Student: The target is the HicB-like antitoxin of toxin-antitoxin system domain-containing protein from Lentilactobacillus.
Target sequence: MKSDIVIYPVVLVEDGSHYFVEAPDFPNGFTQGDNMIDAIKMAMDLIGNLLQDKTNYPKPSEIGTISLKANEQVVYVSVDLTEFRMQHPEVTKIAVEIPAYLDQLAREHELNLSQVTTSVLKTKFGC
Starting antibody Fv, VH then VL: VH: QVQLQQSGTELVMPGASVKMSCKASGYTFTDYDIHWVKQRPGQGLEWIGSIDPEKGETSHNEKFKGKATLTVDESSSTAYMQLSSLTSEDSAVYFCSRSQTIKRYLDYWGQGTSVTVSS VL: DIVLTQSPAILSVSPGERVSFSCRASQNVAIQLHWYQQRTNESPRLIIKYGTNSVSGIPSRFSGSGSGTDFTLSINSVESEDIADYYCQQGVEYPWTFGGGTKLELK

The predicted pose of the binder on its target:
């Protein structure tokens, strides 16, 4: 299994009690964190979410080409998309028929049918 | 302490031009872009454009290209907007405001310049 | 251009009530959605930034929620000084656009 690792620069700046983040290689690449470490984690999550369903990725900008204003910082952020996709699988909606008494029991025991179905399918296929 | 002080009310004739000013104080002028916003009486807000005072680079809403010309004088910390070929549709209050380029919100606003184009 | 649709056009509430303002974007604006208050004959004032973030000097009764396309501004106990027009603005791409506004009235 090939590891699909991407690396992108992000710009960070303090804004009140938060750190604002822009990922310049992404048109809607904006997020924020509670502090610098959290902002970097949020940037990793942002890039993962933007790319998890893609096969072609934007070319990363070079840090030296990014103009910075006062109090702006730039860092590279690495995301393992193979691992990210495994932890955030795409979901689909399906309609299934089940006996009414089982639907009643599931509701009474507050079972999440999506979670139960996913667990059973994973076990059946060895995932 | 941040302040954007705009020039006073303009009463102008159709077809004329008007140039209004927005003087910044209380911050480093070149650290923020200056944005201009139009508001006709009883109506909402409409973004006209912006200027980066360090580089002089401008961006315009396509609707206002040819209508509005944005300039700055860095030495006086003043931004200007000139409106040309005035019509009654240009009668409005015009606000200047500032934004750090990366942050993209308008945190301080001028008091507005009222322009009335007489018939 | 990104279209911001605010609803309702007019909110009429009694003092002390909770009120919510809706802003829907025609496409994903991430966190780049900001709220402004404009009292009669005044300039707009920034009250919420990045959808949810407080602004210094704004009363804590103002709060924001949402991201992406659906955003809400809330006032948990309306006061008479809150009578104003409220606008949302996206900062993702030029031209920056504003919603059509929601007018807050007291009964």
């Amino acid at each position: 299994m090939k590891s699909d690792i991407v690396i992108y620069p992000v710009v960070l700046v303090e804004d009140g009690s938060h750190y604002f983040v822009e990922a310049p290689d992404f048109p809607n690449g904006f997020t924020q964190g509670d502090n610098m470490i959290d902002a970097i984690k949020m940037a990793m999550d942002l890039i993962g979410n933007l790319l998890q369903d893609k096969t072609n990725y934007p070319k990363p900008s070079e840090i030296g080409t990014i103009s910075l204003k006062a109090n702006e910082q730039v860092v590279y952020v690495s995301v393992d998309l193979t691992e990210f996709r495994m932890q955030h699988p795409e979901v689909t909606k399906i309609a299934v028929e089940i006996p009414a008494y089982l639907d009643q029991l599931a509701r009474e025991h507050e079972l999440n049918l999506s979670q139960v179905t996913t667990s059973v399918l994973k076990t059946k296929f060895g995932c | 302490q941040v302040q954007l002080q705009q020039s006073g009310t303009e009463l102008v004739m159709p077809g004329a031009s008007v140039k209004m000013s927005c003087k910044a104080s209380g911050y480093t002028f070149t650290d923020y872009d200056i944005h201009w916003v139009k508001q006709r009486p009883g109506q909402g807000l409409e973004w006209i454009g912006s200027i980066d005072p360090e580089k002089g680079e401008t961006s315009h809403n396509e609707k206002f290209k040819g209508k509005a010309t944005l300039t700055v004088d860095e030495s006086s910390s003043t931004a200007y907007m000139q409106l040309s070929s005035l019509t009654s549709e240009d009668s409005a209050v015009y606000f200047c405001s500032r934004s750090q380029t990366i942050k993209r919100y308008l945190d301080y606003w001028g008091q507005g310049t009222s322009v009335t184009v007489s018939s | 251009d990104i279209v911001l649709t605010q609803s309702p056009a007019i909110l009429s509430v009694s003092p002390g009530e909770r009120v919510s303002f809706s802003c829907r974007a025609s496409q994903n604006v991430a966190i780049q959605l900001h709220w402004y208050q404009q009292r009669t004959n005044e300039s707009p004032r920034l009250i919420i930034k990045y959808g949810t973030n407080s602004v210094s000097g704004i009363p804590s009764r103002f709060s924001g929620s949402g991201s992406g396309t659906d955003f809400t501004l809330s006032i948990n106990s309306v006061e008479s000084e809150d009578i104003a027009d409220y606008y949302c603005q996206q900062g993702v791409e030029y031209p920056w656009t504003f919603g059509g506004g929601t007018k807050l009235e007291l009964k």

Tutor: Every structure and every binding outcome we discuss is computed by a structure prediction model; no assay has measured any of it.

Student: Start with H:I102L, numbering straight along each chain. In which direction does it push predicted binding?

Tutor: Downward, and by a wide margin, so the starting design remains the template. H:Ile102 sits in CDR-H3, where it packs against target Val11, Phe20 and Glu22. H:Leu102 keeps all three contacts and adds target Val13 and Glu72. The two side chains are equally greasy and nearly the same size, so the contacts don't explain the drop. A longer contact list is evidently no guarantee of a better prediction.

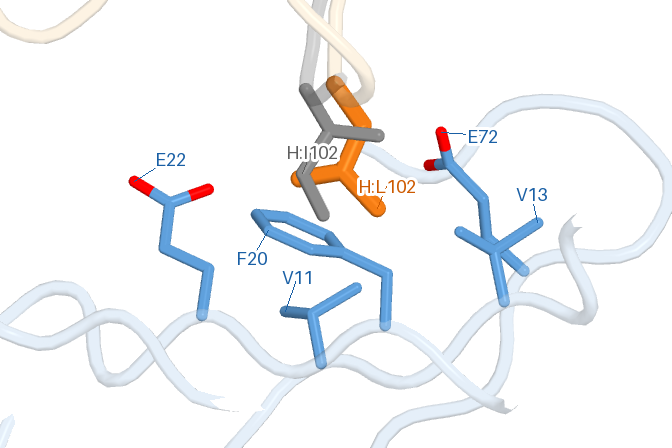
H:I102L in close-up, with the old side chain gray, the new one orange and target residues Val11, Val13, Phe20, Glu22 and Glu72 blue. The close-ups each come from a single predicted structure, whose polar contacts are dashed; the description keeps to bonds found in a majority of the models.

Student: Now the light chain. Would L:Y50T be considered an affinity-maturing change?

Tutor: No, it is predicted to erode affinity severely, and the template stands. L:Tyr50, in CDR-L2, lays its aromatic side chain against target Phe20. With L:Thr50 the model no longer settles on a reliable way for the two proteins to dock, so there are no new contacts to read. A likely reason is that threonine is small and has no ring, leaving little to cover a phenylalanine.

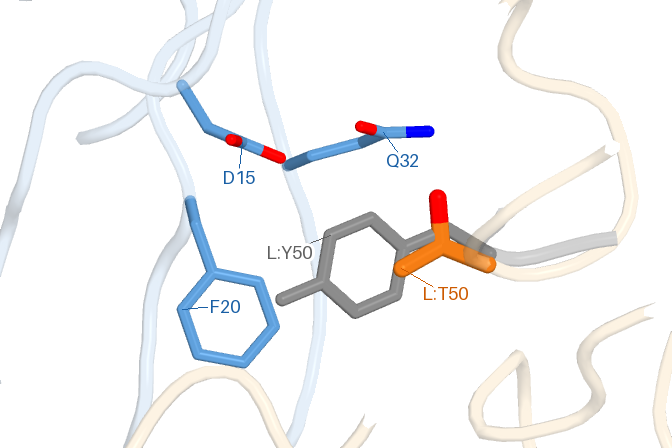
L:Y50T, laid onto the earlier design's pose, with target residues Asp15, Phe20 and Gln32.

Student: Is the L:N53D variant predicted to be the better binder here?

Tutor: No, it is predicted to be far worse, and the template is unchanged. L:Asn53 is also in CDR-L2, where its side chain hydrogen-bonds to target Gln32. Aspartate is almost the same size but swaps a neutral amide for a negative charge. The docking becomes unreliable again, so the loss may come from that switch, though no contact shows how.

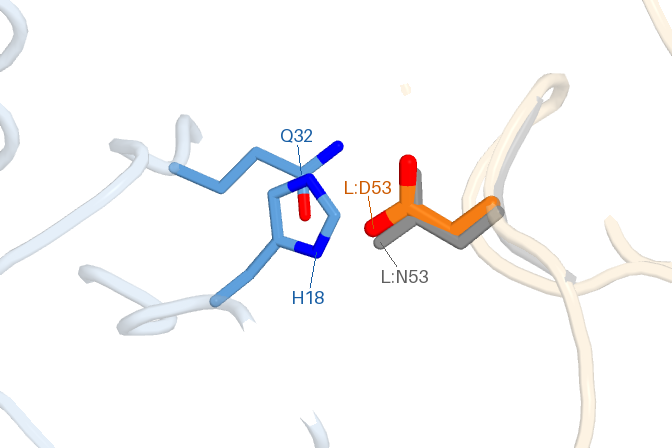
L:N53D, laid onto the earlier design's pose, with target residues His18 and Gln32.

Student: Same position, no side chain to speak of: L:N53G. Which way does predicted binding go?

Tutor: Downward again, just as heavily, and the template holds. L:Asn53 still has its hydrogen bond to target Gln32 in the template; L:Gly53 has no side chain with which to make one. The model finds no dependable arrangement for this variant either. The missing polar group is a plausible cause, and it fits the idea that this spot favors asparagine itself.

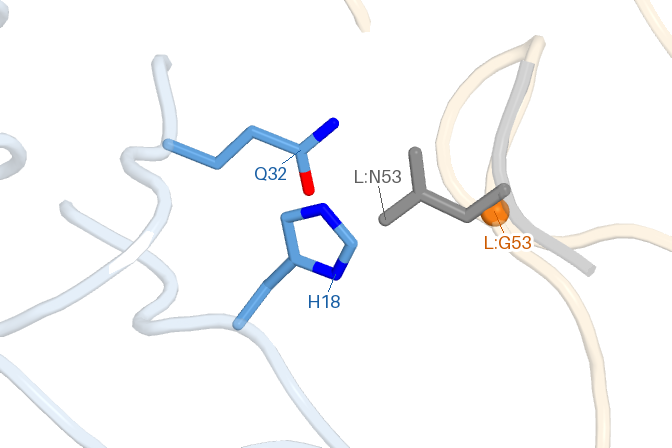
L:N53G in close-up, with target residues His18 and Gln32.

Student: Back to position 50, with a subtler swap. Would L:Y50F be considered affinity-maturing?

Tutor: Yes, it is predicted to mature affinity, and it becomes the new template. The contact is the same before and after: the ring at L:50 packs on target Phe20. Only the hydroxyl has gone. Since that hydroxyl had no listed partner on the target, a less polar ring probably suits a phenylalanine neighbor better. Set beside L:Thr50, this suggests that the aromatic ring is the part that matters.

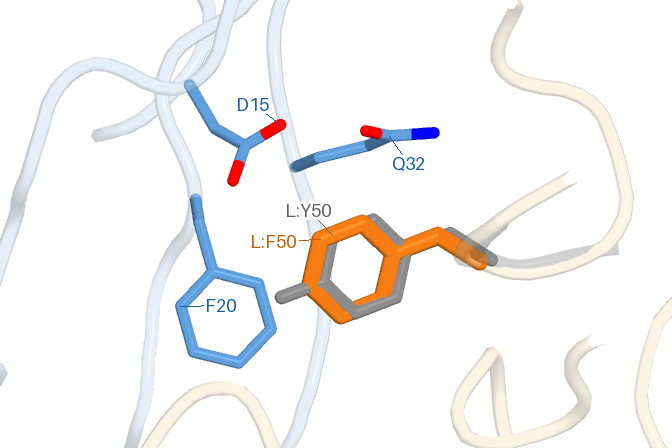
L:Y50F in close-up, with target residues Asp15, Phe20 and Gln32.

Student: Next, a pair: H:R104K + L:I31P. Is this variant predicted to be the better binder?

Tutor: No, it is predicted to be far worse, so the L:Phe50 design stays the template. H:Arg104, in CDR-H3, forms a salt bridge with target Glu22 and packs on Phe30. L:Ile31, in CDR-L1, packs on target Phe20, Phe30, Thr31 and Gln32. Neither replacement has a trustworthy position at the interface. Lysine keeps the positive charge, while proline is a rigid residue that can disturb a loop, but the two changes came together and the blame can't be divided.

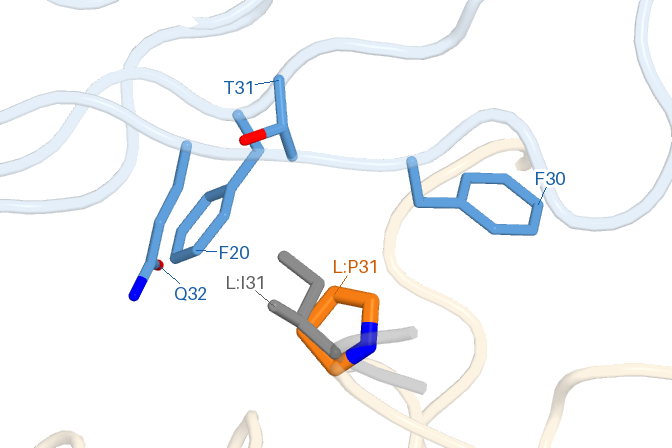
L:I31P, from the paired variant, with target residues Phe20, Phe30, Thr31 and Gln32.

Student: Then take L:31 alone, with L:I31K. In which direction does that push predicted binding?

Tutor: Steeply downward, and the template is kept. L:Ile31 is the light chain's broadest contact, touching target Phe20, Phe30, Thr31 and Gln32. Putting lysine there leaves the model without a convincing complex. The probable reason is simple: a positive charge is a poor replacement for a greasy side chain beside two phenylalanines.

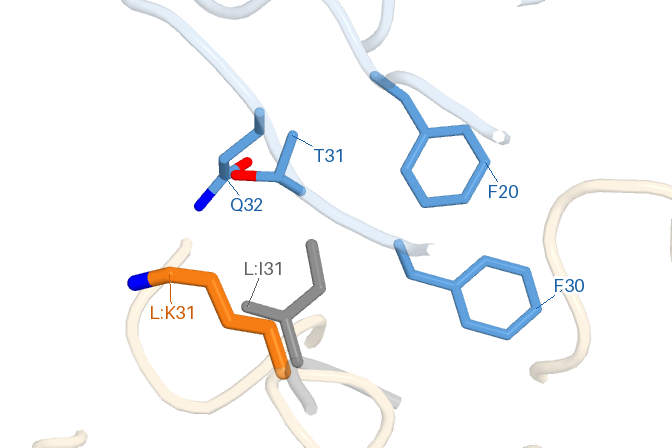
L:I31K, laid onto the earlier design's pose, with target residues Phe20, Phe30, Thr31 and Gln32.

Student: A charge at H:102, then. Would H:I102R be considered an affinity-maturing change?

Tutor: Yes, affinity is predicted to improve, and H:Arg102 joins the template. In the L:Phe50 design, H:Ile102 packs on target Phe20 and Glu22. H:Arg102 instead forms salt bridges with target Glu22 and Glu72, hydrogen-bonds to the backbone of Ser67, and packs on Val11 and Glu72. The likely gain is charge pairing: two acidic residues lie within reach, and isoleucine could not pair with either.

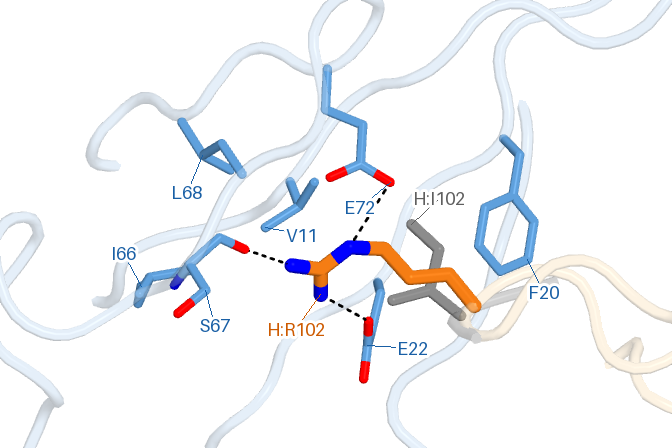
H:I102R in close-up, with target residues Val11, Phe20, Glu22, Ile66, Ser67, Leu68 and Glu72.

Student: What if that position turns greasy again? Is the H:R102V variant predicted to be the better binder?

Tutor: No, it is predicted to be far worse, and H:Arg102 stays. H:Val102 packs on target Phe20 and Glu22 but gives up both salt bridges and the hydrogen bond to Ser67. Other contacts appear: H:Asp52 pairs with target Lys69, H:Lys55 hydrogen-bonds to Ser67, and H:Lys103 packs on Phe20. They don't make up the difference in the prediction, which suggests that the arginine's charge does much of the work here.

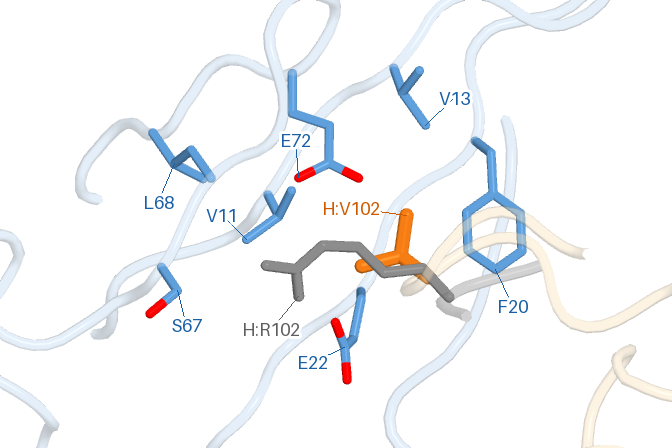
H:R102V in close-up, with target residues Val11, Val13, Phe20, Glu22, Ser67, Leu68 and Glu72.

Student: Now a framework residue, L:K49M. Which way does predicted binding move?

Tutor: Sharply downward, so the template is unchanged. L:Lys49 lies just before CDR-L2 and makes a salt bridge with target Asp15. L:Met49 is similarly long but uncharged, and it only grazes that aspartate. The heavy chain loses contacts too: H:Lys103 no longer packs on target Val13 or hydrogen-bonds to the backbone of Glu14, and H:Tyr105 drops its hydrogen bond to Asp15. Losing the positive charge is the likeliest root of the trouble.

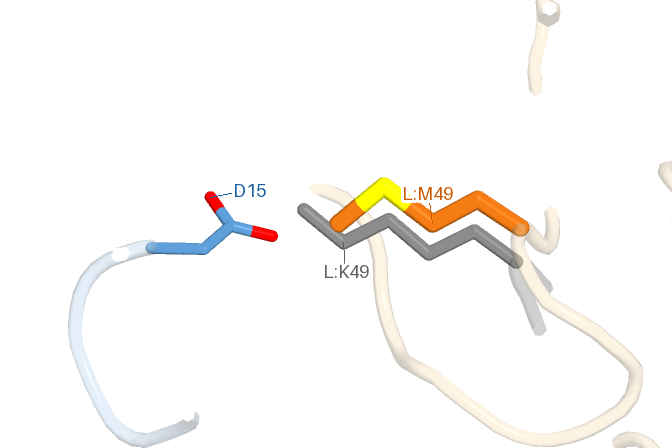
L:K49M in close-up, with target residue Asp15.

Student: Another pair: H:D31W + L:Q32I. Would that be considered affinity-maturing?

Tutor: No, it is predicted to erode affinity, and the template stays put. H:Asp31, in CDR-H1, has only a marginal contact with target Lys69, and H:Trp31 finds no lasting partner. In CDR-L1, L:Gln32 packs on target Phe30, while L:Ile32 reaches both Phe20 and Phe30. The light-chain contacts look fuller, yet the pair does worse, and this variant alone can't say which change is responsible.

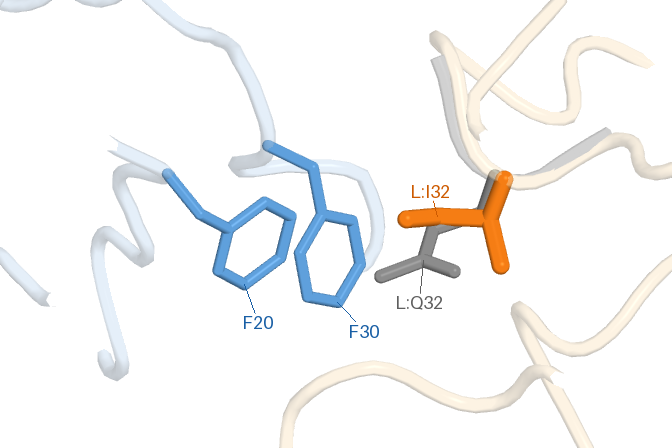
L:Q32I, from the paired variant, with target residues Phe20 and Phe30.

Student: Then a single change at L:32. Is the L:Q32V variant predicted to be the better binder?

Tutor: No, it is predicted to be comparable, so the template is kept. L:Val32, like isoleucine, packs on target Phe20 as well as Phe30. H:Arg102 also gains packing on target Val13, and H:Tyr105 on Asp15. The extra contacts bring no clear predicted gain, but the position does seem to tolerate losing glutamine's polar group.

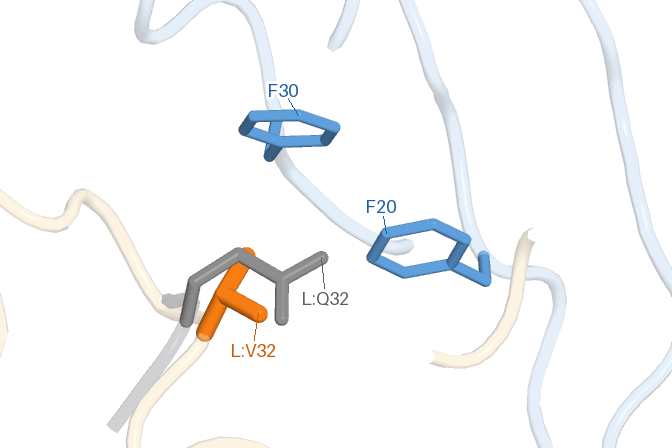
L:Q32V in close-up, with target residues Phe20 and Phe30.

Student: And H:K103T + L:Q32M? In which direction does this pair push predicted binding?

Tutor: Upward, and both changes enter the template. H:Lys103, in CDR-H3, had a salt bridge with target Asp15, a hydrogen bond to the backbone of Glu14, and packing on Val13 and Asp15. H:Thr103 trades all of that for packing on Phe20. L:Met32 packs on Phe20 and Phe30, where L:Gln32 touched only Phe30. Elsewhere, H:Gln100 gains a hydrogen bond to target Asn71 and H:Tyr105 packs on Asp15. Perhaps Asp15 can spare one lysine because L:Lys49 still pairs with it. The credit belongs to the pair, since neither change was tried alone.

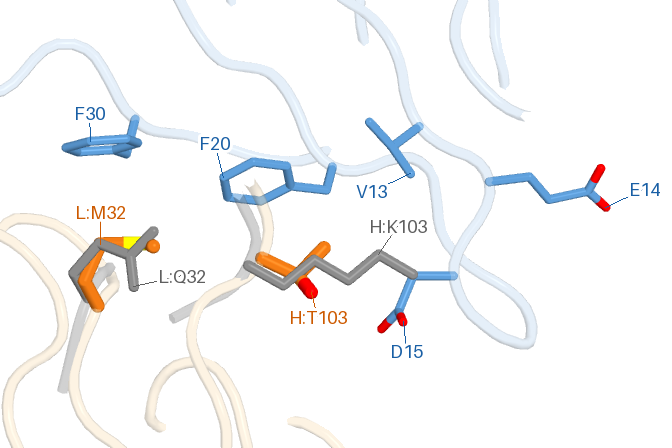
H:K103T + L:Q32M in close-up, with target residues Val13, Glu14, Asp15, Phe20 and Phe30.

Student: With that template, would L:K49Y be considered an affinity-maturing change?

Tutor: No, it is predicted to erode affinity, and L:Lys49 remains. L:Tyr49 loses the salt bridge and makes only slight contact with target Asp15. L:Phe50 now packs on target Gln32 and L:Val92 on Phe30, but the backbone hydrogen bond from H:Thr30 to Lys69 disappears. As with methionine, the missing positive charge is the likely cost.

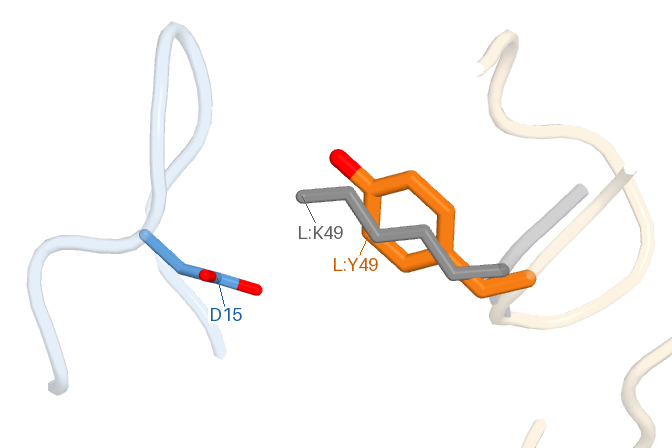
L:K49Y in close-up, with target residue Asp15.

Student: Is the H:R104I variant predicted to be the better binder?

Tutor: No, it is predicted to be worse, and the template is unchanged. H:Arg104 pairs with target Glu22 and packs on Phe30; H:Ile104 holds no stable contact with the target. H:Asp52 picks up a salt bridge with Lys69, and L:Val92 packs on Phe30, without rescuing the prediction. Isoleucine cannot answer the charge on Glu22, which probably accounts for much of the loss.

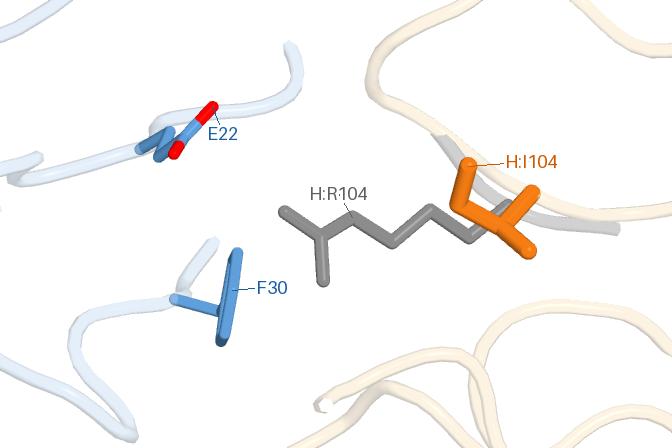
H:R104I in close-up, with target residues Glu22 and Phe30.

Student: Position 50 once more, with a partner: L:F50Y + L:V92L. Which way does predicted binding go?

Tutor: Downward, so the template stands. L:Tyr50 still packs on target Phe20. In CDR-L3, L:Val92 had only faint contact with Pro27, Asn28 and Phe30, whereas L:Leu92 packs on Asn28 and Phe30. Meanwhile, H:Arg104 loses its salt bridge with Glu22 and L:Ala30 its packing on Phe30. The result agrees with the earlier preference for phenylalanine at L:50, but L:Leu92 may share the blame.

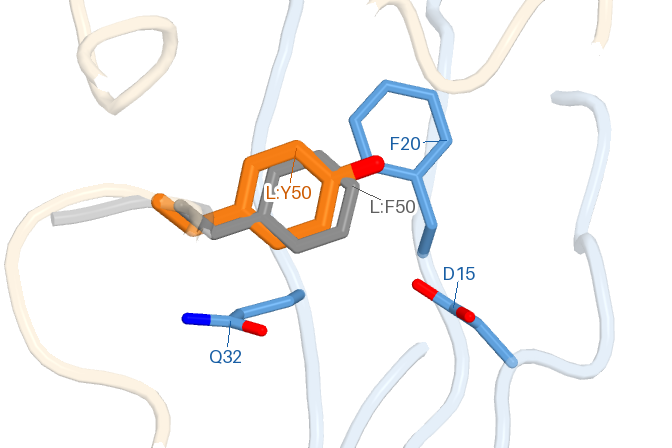
L:F50Y, from the paired variant, with target residues Asp15, Phe20 and Gln32.

Student: Which design is the overall best, then?

Tutor: The one carrying L:Y50F + H:I102R + H:K103T + L:Q32M, predicted to bind far better than the starting design.
Final VH and VL: VH: QVQLQQSGTELVMPGASVKMSCKASGYTFTDYDIHWVKQRPGQGLEWIGSIDPEKGETSHNEKFKGKATLTVDESSSTAYMQLSSLTSEDSAVYFCSRSQTRTRYLDYWGQGTSVTVSS VL: DIVLTQSPAILSVSPGERVSFSCRASQNVAIMLHWYQQRTNESPRLIIKFGTNSVSGIPSRFSGSGSGTDFTLSINSVESEDIADYYCQQGVEYPWTFGGGTKLELK

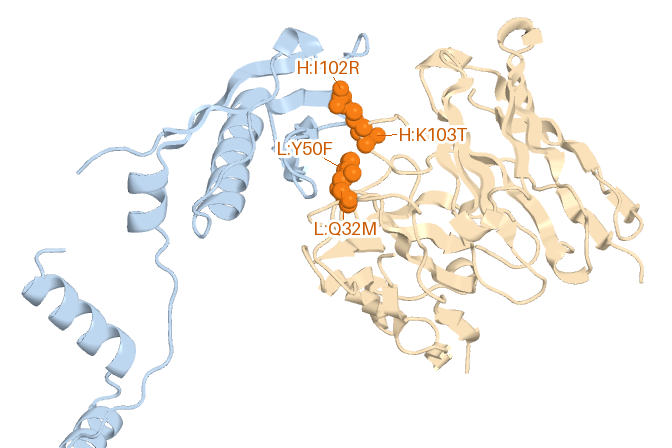
The whole final complex, target pale blue and binder pale orange, with the side chains that differ from the start as orange spheres.

Student: What does this target want from a binder?

Tutor: The predictions favor matching two kinds of surface. The first is acidic. Target Glu22 and Glu72 favor arginine at H:102, where leucine and valine both fare far worse than the residues they replace. Glu22 also engages H:Arg104, and isoleucine there is a predicted loss. Asp15 favors lysine at L:49; neither methionine nor tyrosine substitutes for it.

The second surface is greasy, centered on target Phe20 and Phe30. It favors isoleucine at L:31 and an aromatic ring at L:50, with phenylalanine ahead of tyrosine. At L:32, valine roughly matches glutamine, and methionine appears in the best design, though its own share is unproven because it arrived with H:Thr103.

Between these, asparagine at L:53 suits target Gln32, and both replacements tried there fail badly in the predictions. H:Glu54 pairs with target Lys69 in the final model, but no variant tests it.

What to avoid, on this evidence, is a lysine at L:31, a small ringless residue at L:50, or the loss of positive charge at H:102, H:104 or L:49. Nor should contacts simply be counted: H:Leu102 gained some and was still predicted far worse.